Client: The target is a YtkA-like domain-containing protein from Chloroflexota.

Target sequence: MDLFLHNANLLPRDQVRIERVAATPYPDGRRVKVEVDVTPFQERPNLEIVIRDQAQTLVATASVITPMHFKMEFNLHLRGIEDSAGDYRVQVQLYYEDIQSPQDTREIMLHIPGGS

Starting nanobody: EVQLLESGGGEVQPGGSLRLSCAASGFTLSNYIMSWYRQAPGKQREWVSEIDRAGQLFYAESVKGRFTISRDNAKNTLYLQMSSLRAEDTAVYYCAKVDIIGIGGFTYHWGQGTLVTVKP

In silico complex, binder last:
Amino acid sequence: MDLFLHNANLLPRDQVRIERVAATPYPDGRRVKVEVDVTPFQERPNLEIVIRDQAQTLVATASVITPMHFKMEFNLHLRGIEDSAGDYRVQVQLYYEDIQSPQDTREIMLHIPGGS
Amino acid sequence: EVQLLESGGGEVQPGGSLRLSCAASGFTLSNYIMSWYRQAPGKQREWVSEIDRAGQLFYAESVKGRFTISRDNAKNTLYLQMSSLRAEDTAVYYCAKVDIIGIGGFTYHWGQGTLVTVKP
Repeated sequence: MDLFLHNANLLPRDQVRIERVAATPYPDGRRVKVEVDVTPFQERPNLEIVIRDQAQTLVATASVITPMHFKMEFNLHLRGIEDSAGDYRVQVQLYYEDIQSPQDTREIMLHIPGGS
Repeated sequence: EVQLLESGGGEVQPGGSLRLSCAASGFTLSNYIMSWYRQAPGKQREWVSEIDRAGQLFYAESVKGRFTISRDNAKNTLYLQMSSLRAEDTAVYYCAKVDIIGIGGFTYHWGQGTLVTVKP
């Protein structure tokens, strides 16, 4: 299957949403794979990705400006933690003009298991 | 050149209030995640509060309900309003700008700090 197989029906910006967010920890406990699928778009949106621990401390962030793809994968390094085991919140915001007025926001929970 | 200049520290009695300021230059403050940290003598630097690019506010449990982070975009200045101060709040307070490095990674650009002393 060609990875560039696209839905020919690209939608205008006001119909673009986050369709899927998934987060998978790497075995090293220091990285997280974040997958983001968005509505096939006529105009490229921006994404803001933030991971926080249960104490609300920022542990990873990425700003993705005008990506070309509808299905995306990011490997984020966790920072500022000594023991990565625990629960985290992963937030993805989709916006066009102003991050303070995001068009869509998704949050998921991520559990990183204790050492194995 | 990115610069962060904290001010507003000083001595205060328990239960008192202070407002810390962090004047930013060399960048537009609202385009970045901005944080307050503190470091008590002999302790590791500890996260206090943060405002993200969307304007969402976050607080360490130890200061929640007593401290309020805010920003004034016209003055390009970050604030920390501290109230109900306790002896354990004594520390050097640092303003910090989050700099994204690569995908997912980040580092901080730190100010010089301002000392807050809550007298016993």

Consultant: Every structure and outcome here is a computed prediction, with no binding measurements behind it.

Client: Numbering sequentially along each chain, what does R53Y do in the first round?

Consultant: It is predicted to diminish binding sharply. In the binder's CDR2, Arg53 forms a salt bridge with target Glu48, hydrogen-bonds to target Ser63 and Tyr95, and rests against target Ile99. With tyrosine, no reliable complex emerges, probably because a neutral ring cannot replace that long, positive side chain.

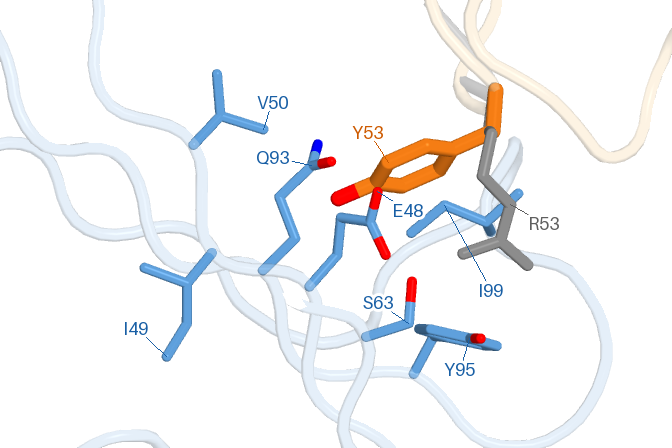
R53Y is overlaid on the earlier pose near target Glu48, Ser63, Tyr95 and Ile99, with the old side chain gray, the new orange and target residues blue. In every panel, a dashed line is a polar contact in that particular model; the description keeps to bonds found in a majority of the models.

Client: What about I103L, in CDR3?

Consultant: That ranks higher and becomes the template, the design on which further mutations build. Ile103 only grazes the target from Phe74 to His77, whereas Leu103 makes a backbone-to-backbone hydrogen bond with target His77. Leucine branches farther from the main chain, which may let the loop settle against this strand.

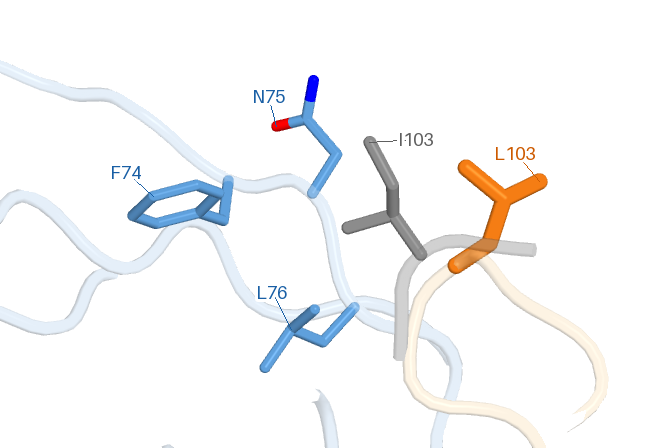
I103L is shown beside target Phe74, Asn75 and Leu76.

Client: And T107D on top of that?

Consultant: It is predicted to boost binding, so the template now carries I103L+T107D. Both threonine and aspartate merely brush target Arg79 from CDR3, so direct contacts don't explain the gain. A longer-range attraction between opposite charges is plausible.

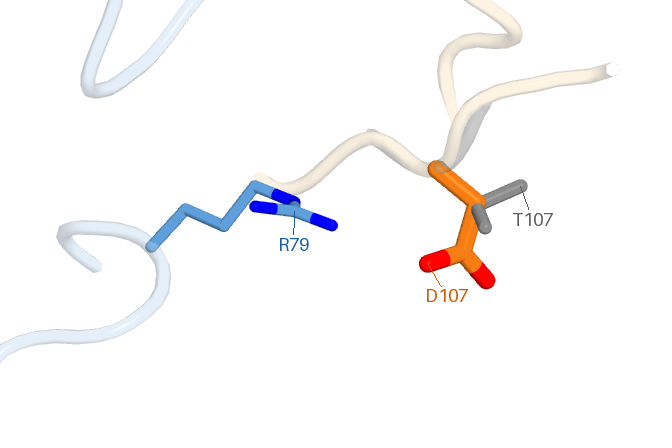
T107D appears next to target Arg79.

Client: How does Y108E fare next door?

Consultant: It ranks lower than the template. Tyr108 lies against target Arg79. Glutamate makes a salt bridge there instead, but binder Phe106 loses its backbone hydrogen bond to the same arginine. The new charge pair apparently fails to repay what it displaces.

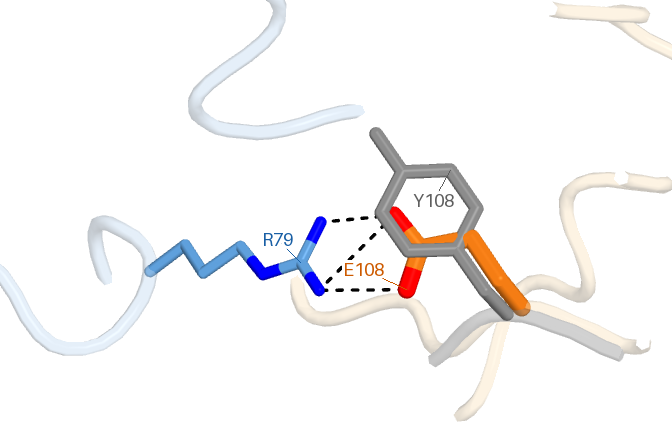
Y108E is drawn with target Arg79.

Client: What happens with E50W?

Consultant: It is computed to be highly unfavorable. Glu50 in CDR2 forms a salt bridge with target Arg52, and the tryptophan variant cannot be placed with confidence. Losing the negative charge while adding a bulky ring is the likely cause.

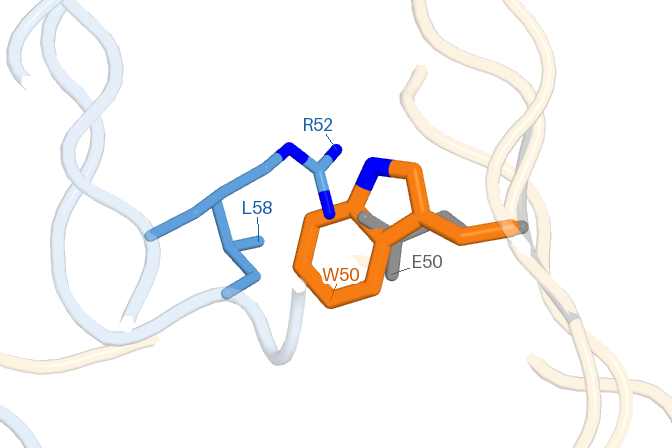
E50W is superimposed on the earlier pose beside target Arg52 and Leu58.

Client: Where does F106M rank?

Consultant: Far lower than the template. Phe106 in CDR3 spreads over target Leu58, Val59, Ala60, Thr61 and Arg79. Methionine keeps the backbone hydrogen bond to Arg79 but stops nestling against it and Ala60. Binder Val98, Leu103 and Tyr108 also lose interactions with target Leu58, His77 and Arg79 respectively, suggesting that the snug phenyl ring organizes the whole loop.

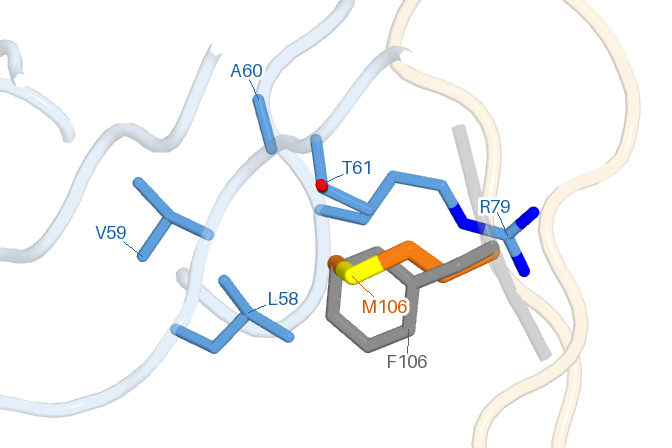
F106M is shown with target Leu58 through Thr61 and Arg79.

Client: What does the round with F58D show?

Consultant: The mutation is predicted to diminish binding greatly. Phe58 in CDR2 leans on target Arg52 and Gln56, and aspartate leaves no dependable binding mode. An acid might seem a good partner for arginine, but the broad ring face probably matters more here.

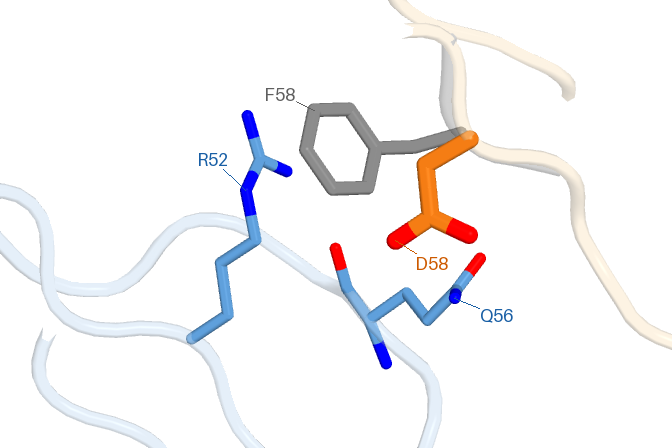
F58D is laid onto the earlier pose near target Arg52 and Gln56.

Client: And G104V, back in CDR3?

Consultant: That is computed to be unfavorable. Gly104 shares a main-chain hydrogen bond with target Thr61. Valine loses it and only skims target Leu76 and His77, while binder Leu103 loses its bond to His77. Glycine may allow a backbone shape that valine cannot.

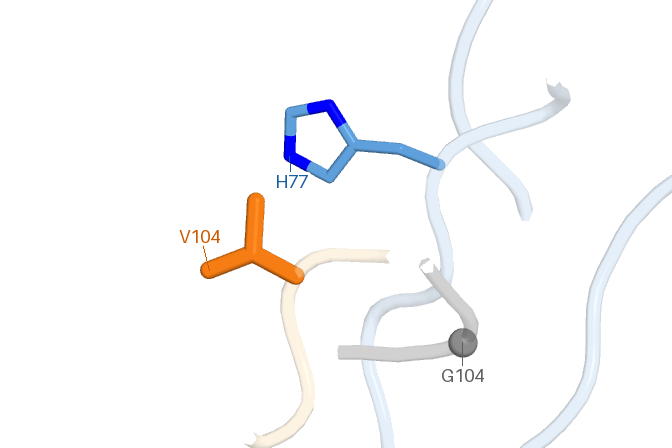
G104V appears near target His77, with the old binder laid onto the new pose.

Client: How about E50R?

Consultant: It ranks much lower, with no credible arrangement on the target. The salt-bridge partner of target Arg52 becomes a like charge, which would be expected to repel it. Together with E50W, this suggests the position needs its acid.

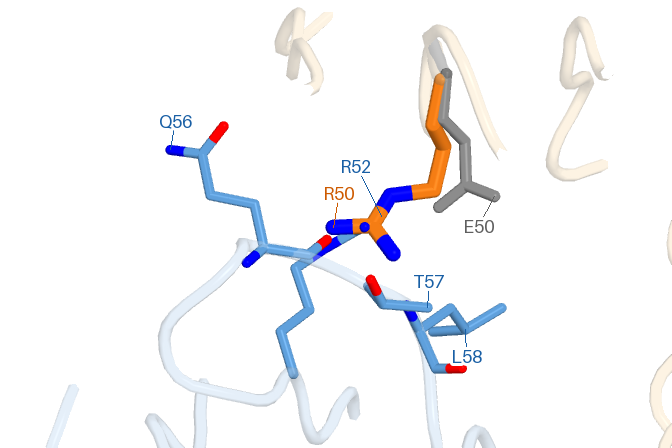
E50R is overlaid on the earlier pose by target Arg52, Gln56, Thr57 and Leu58.

Client: What comes of Q56N in CDR2?

Consultant: It is predicted to diminish binding. Binder Gln56 hydrogen-bonds to target Gln91, whereas asparagine makes only glancing contact with target Gln93. One methylene less probably leaves the amide out of reach.

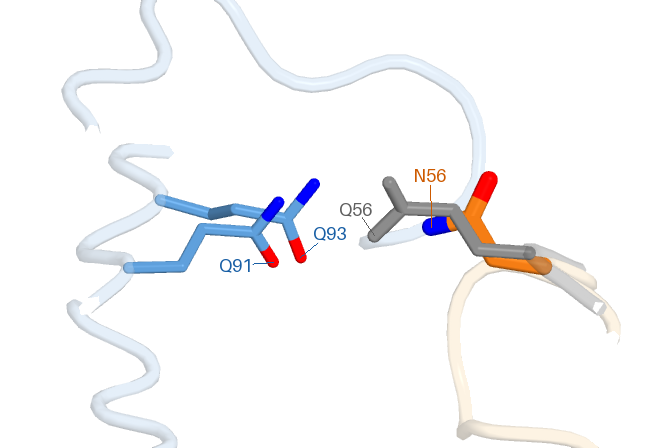
Q56N is drawn alongside target Gln91 and Gln93.

Client: And F58Q?

Consultant: This is computed to be strongly unfavorable. The ring that meets target Arg52 and Gln56 is gone, and the nanobody's placement becomes uncertain. Glutamine is neutral, so charge alone is unlikely to explain the earlier aspartate result.

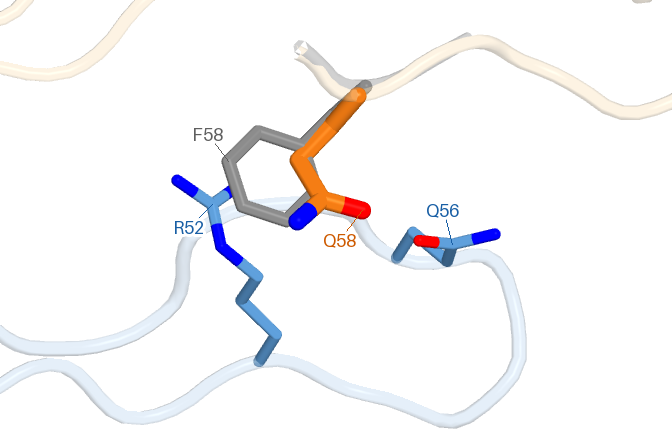
F58Q is shown with target Arg52 and Gln56.

Client: What is the effect of Y108G?

Consultant: The design ranks far lower and has no trustworthy placement. Glycine removes the side chain lying against target Arg79 and probably loosens the loop. Glutamate at least engages that arginine, which may be why Y108E costs less.

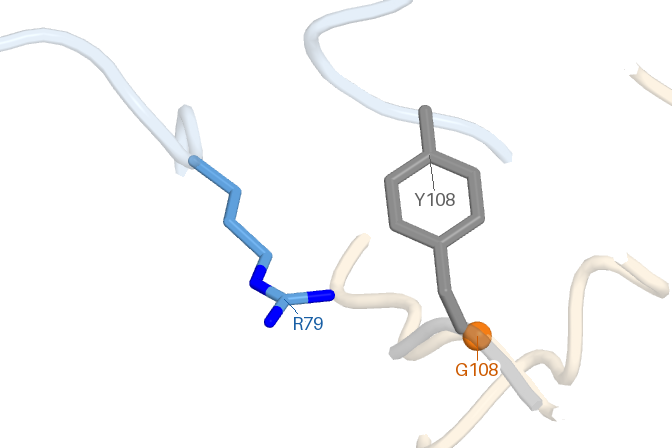
Y108G appears beside target Arg79.

Client: What does F58K do?

Consultant: It is predicted to diminish binding severely, again leaving the complex ill-defined. Acidic, neutral and basic replacements all fare badly, pointing to a need for the flat, nonpolar ring against target Arg52 and Gln56.

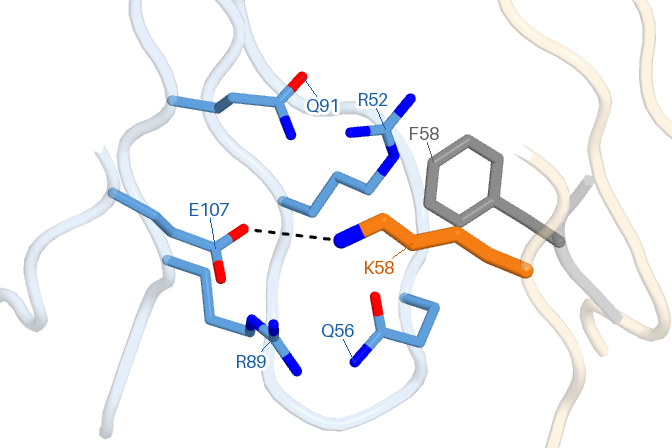
F58K is drawn with target Arg52, Gln56, Arg89, Gln91 and Glu107.

Client: How does V98L compare with the template?

Consultant: It ranks lower. Val98 in CDR3 touches target Leu58, while leucine meets target Thr61 instead. Ile33 in CDR1 then stops resting against either, so the longer side chain seems to crowd out a neighbor.

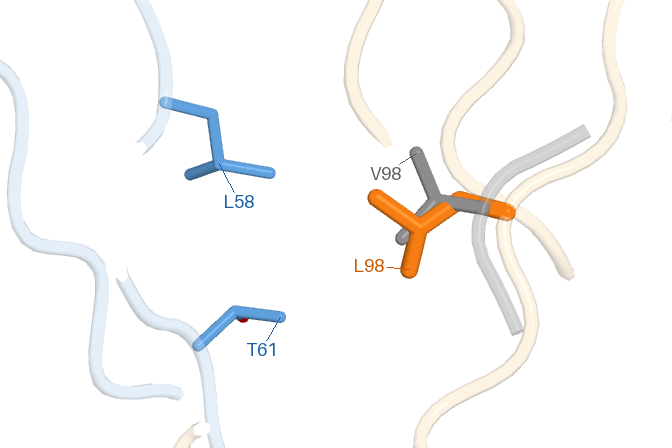
V98L is shown near target Leu58 and Thr61.

Client: And the round with D107G?

Consultant: That mutation is computed to be unfavorable. Either residue has only marginal contact with target Arg79, so the contacts give no reason. Lost charge attraction would fit the earlier T107D result, and glycine may add unwanted flexibility.

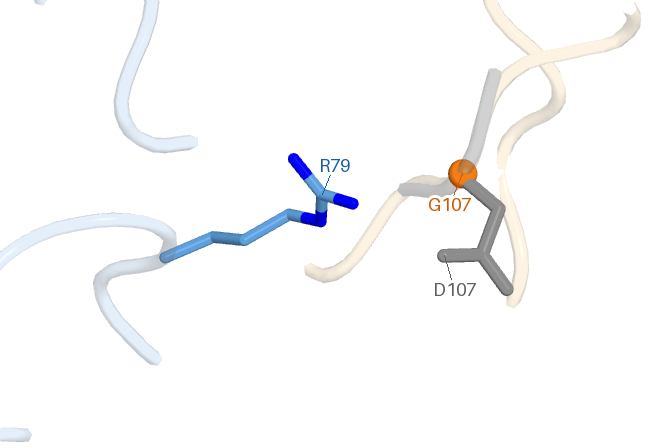
D107G appears with target Arg79.

Client: What about F106W?

Consultant: It ranks much lower, and no convincing complex forms. Tryptophan is aromatic too, but probably too large for the space between target Leu58 through Thr61 and Arg79. With methionine also disfavored, the site appears selective for phenylalanine's shape.

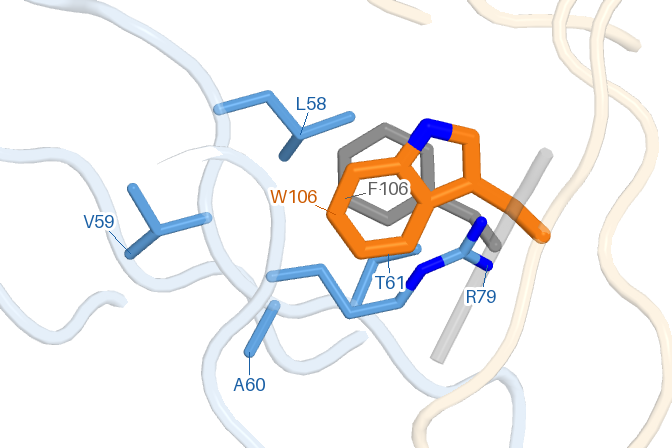
F106W is drawn beside target Leu58 through Thr61 and Arg79.

Client: How does A54T do, in CDR2?

Consultant: It is computed to be very unfavorable. Alanine and threonine both sit against target Ile99, so the contacts don't account for the drop. There may be little room for a branched, polar side chain.

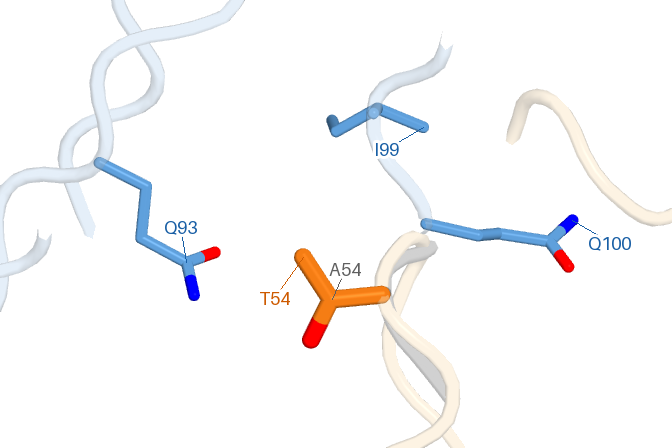
A54T is shown near target Gln93, Ile99 and Gln100.

Client: And D52T, in the same loop?

Consultant: It is predicted to diminish binding. Binder Asp52 lightly touches target Arg52 and Gln91, and threonine only the arginine. Elsewhere, binder Gln56, Tyr59 and Leu103 lose hydrogen bonds to target Gln91, Gln56 and His77 respectively, although binder Gly104 gains a backbone bond to His77. Aspartate may act indirectly by holding CDR2 in shape.

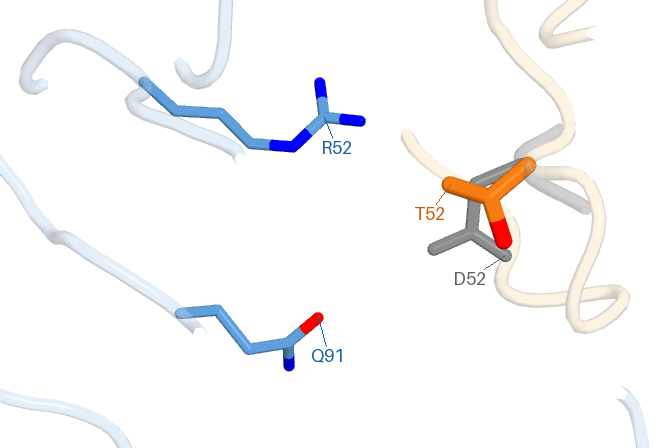
D52T appears beside target Arg52 and Gln91.

Client: Which design is best overall?

Consultant: The template with I103L+T107D. It ranks far higher than the start, with moderate confidence in its predicted interface.

Final sequence: EVQLLESGGGEVQPGGSLRLSCAASGFTLSNYIMSWYRQAPGKQREWVSEIDRAGQLFYAESVKGRFTISRDNAKNTLYLQMSSLRAEDTAVYYCAKVDIIGLGGFDYHWGQGTLVTVKP

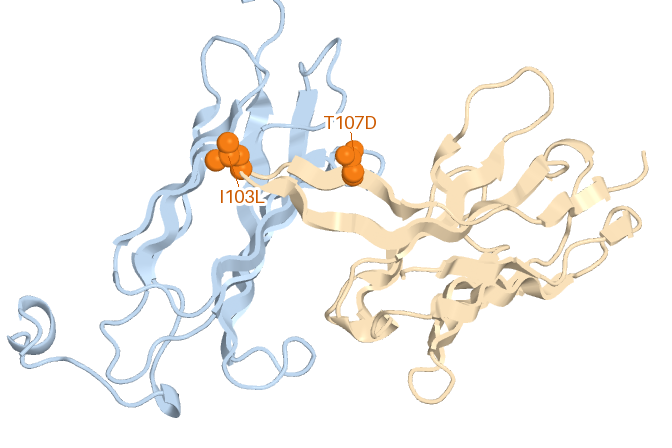
The whole complex shows the target in pale blue and the binder in pale orange, with I103L+T107D as orange spheres.

Client: So what does this target want from a binder?

Consultant: In CDR2, the predictions favor Glu50 and Arg53 as charge partners for target Arg52 and Glu48, along with the binder's aromatic Phe58, small Ala54, long-reaching Gln56 and supporting Asp52. In CDR3, they favor a compact Val98 against target Leu58, backbone bonds from Leu103 and Gly104 to the target's strands, Phe106 across target Leu58 through Thr61, and acidic Asp107 and aromatic Tyr108 near target Arg79. They disfavor breaking the salt bridges, trading rings for polar or flexible residues, and adding bulk at binder positions 54, 98, 104 or 106.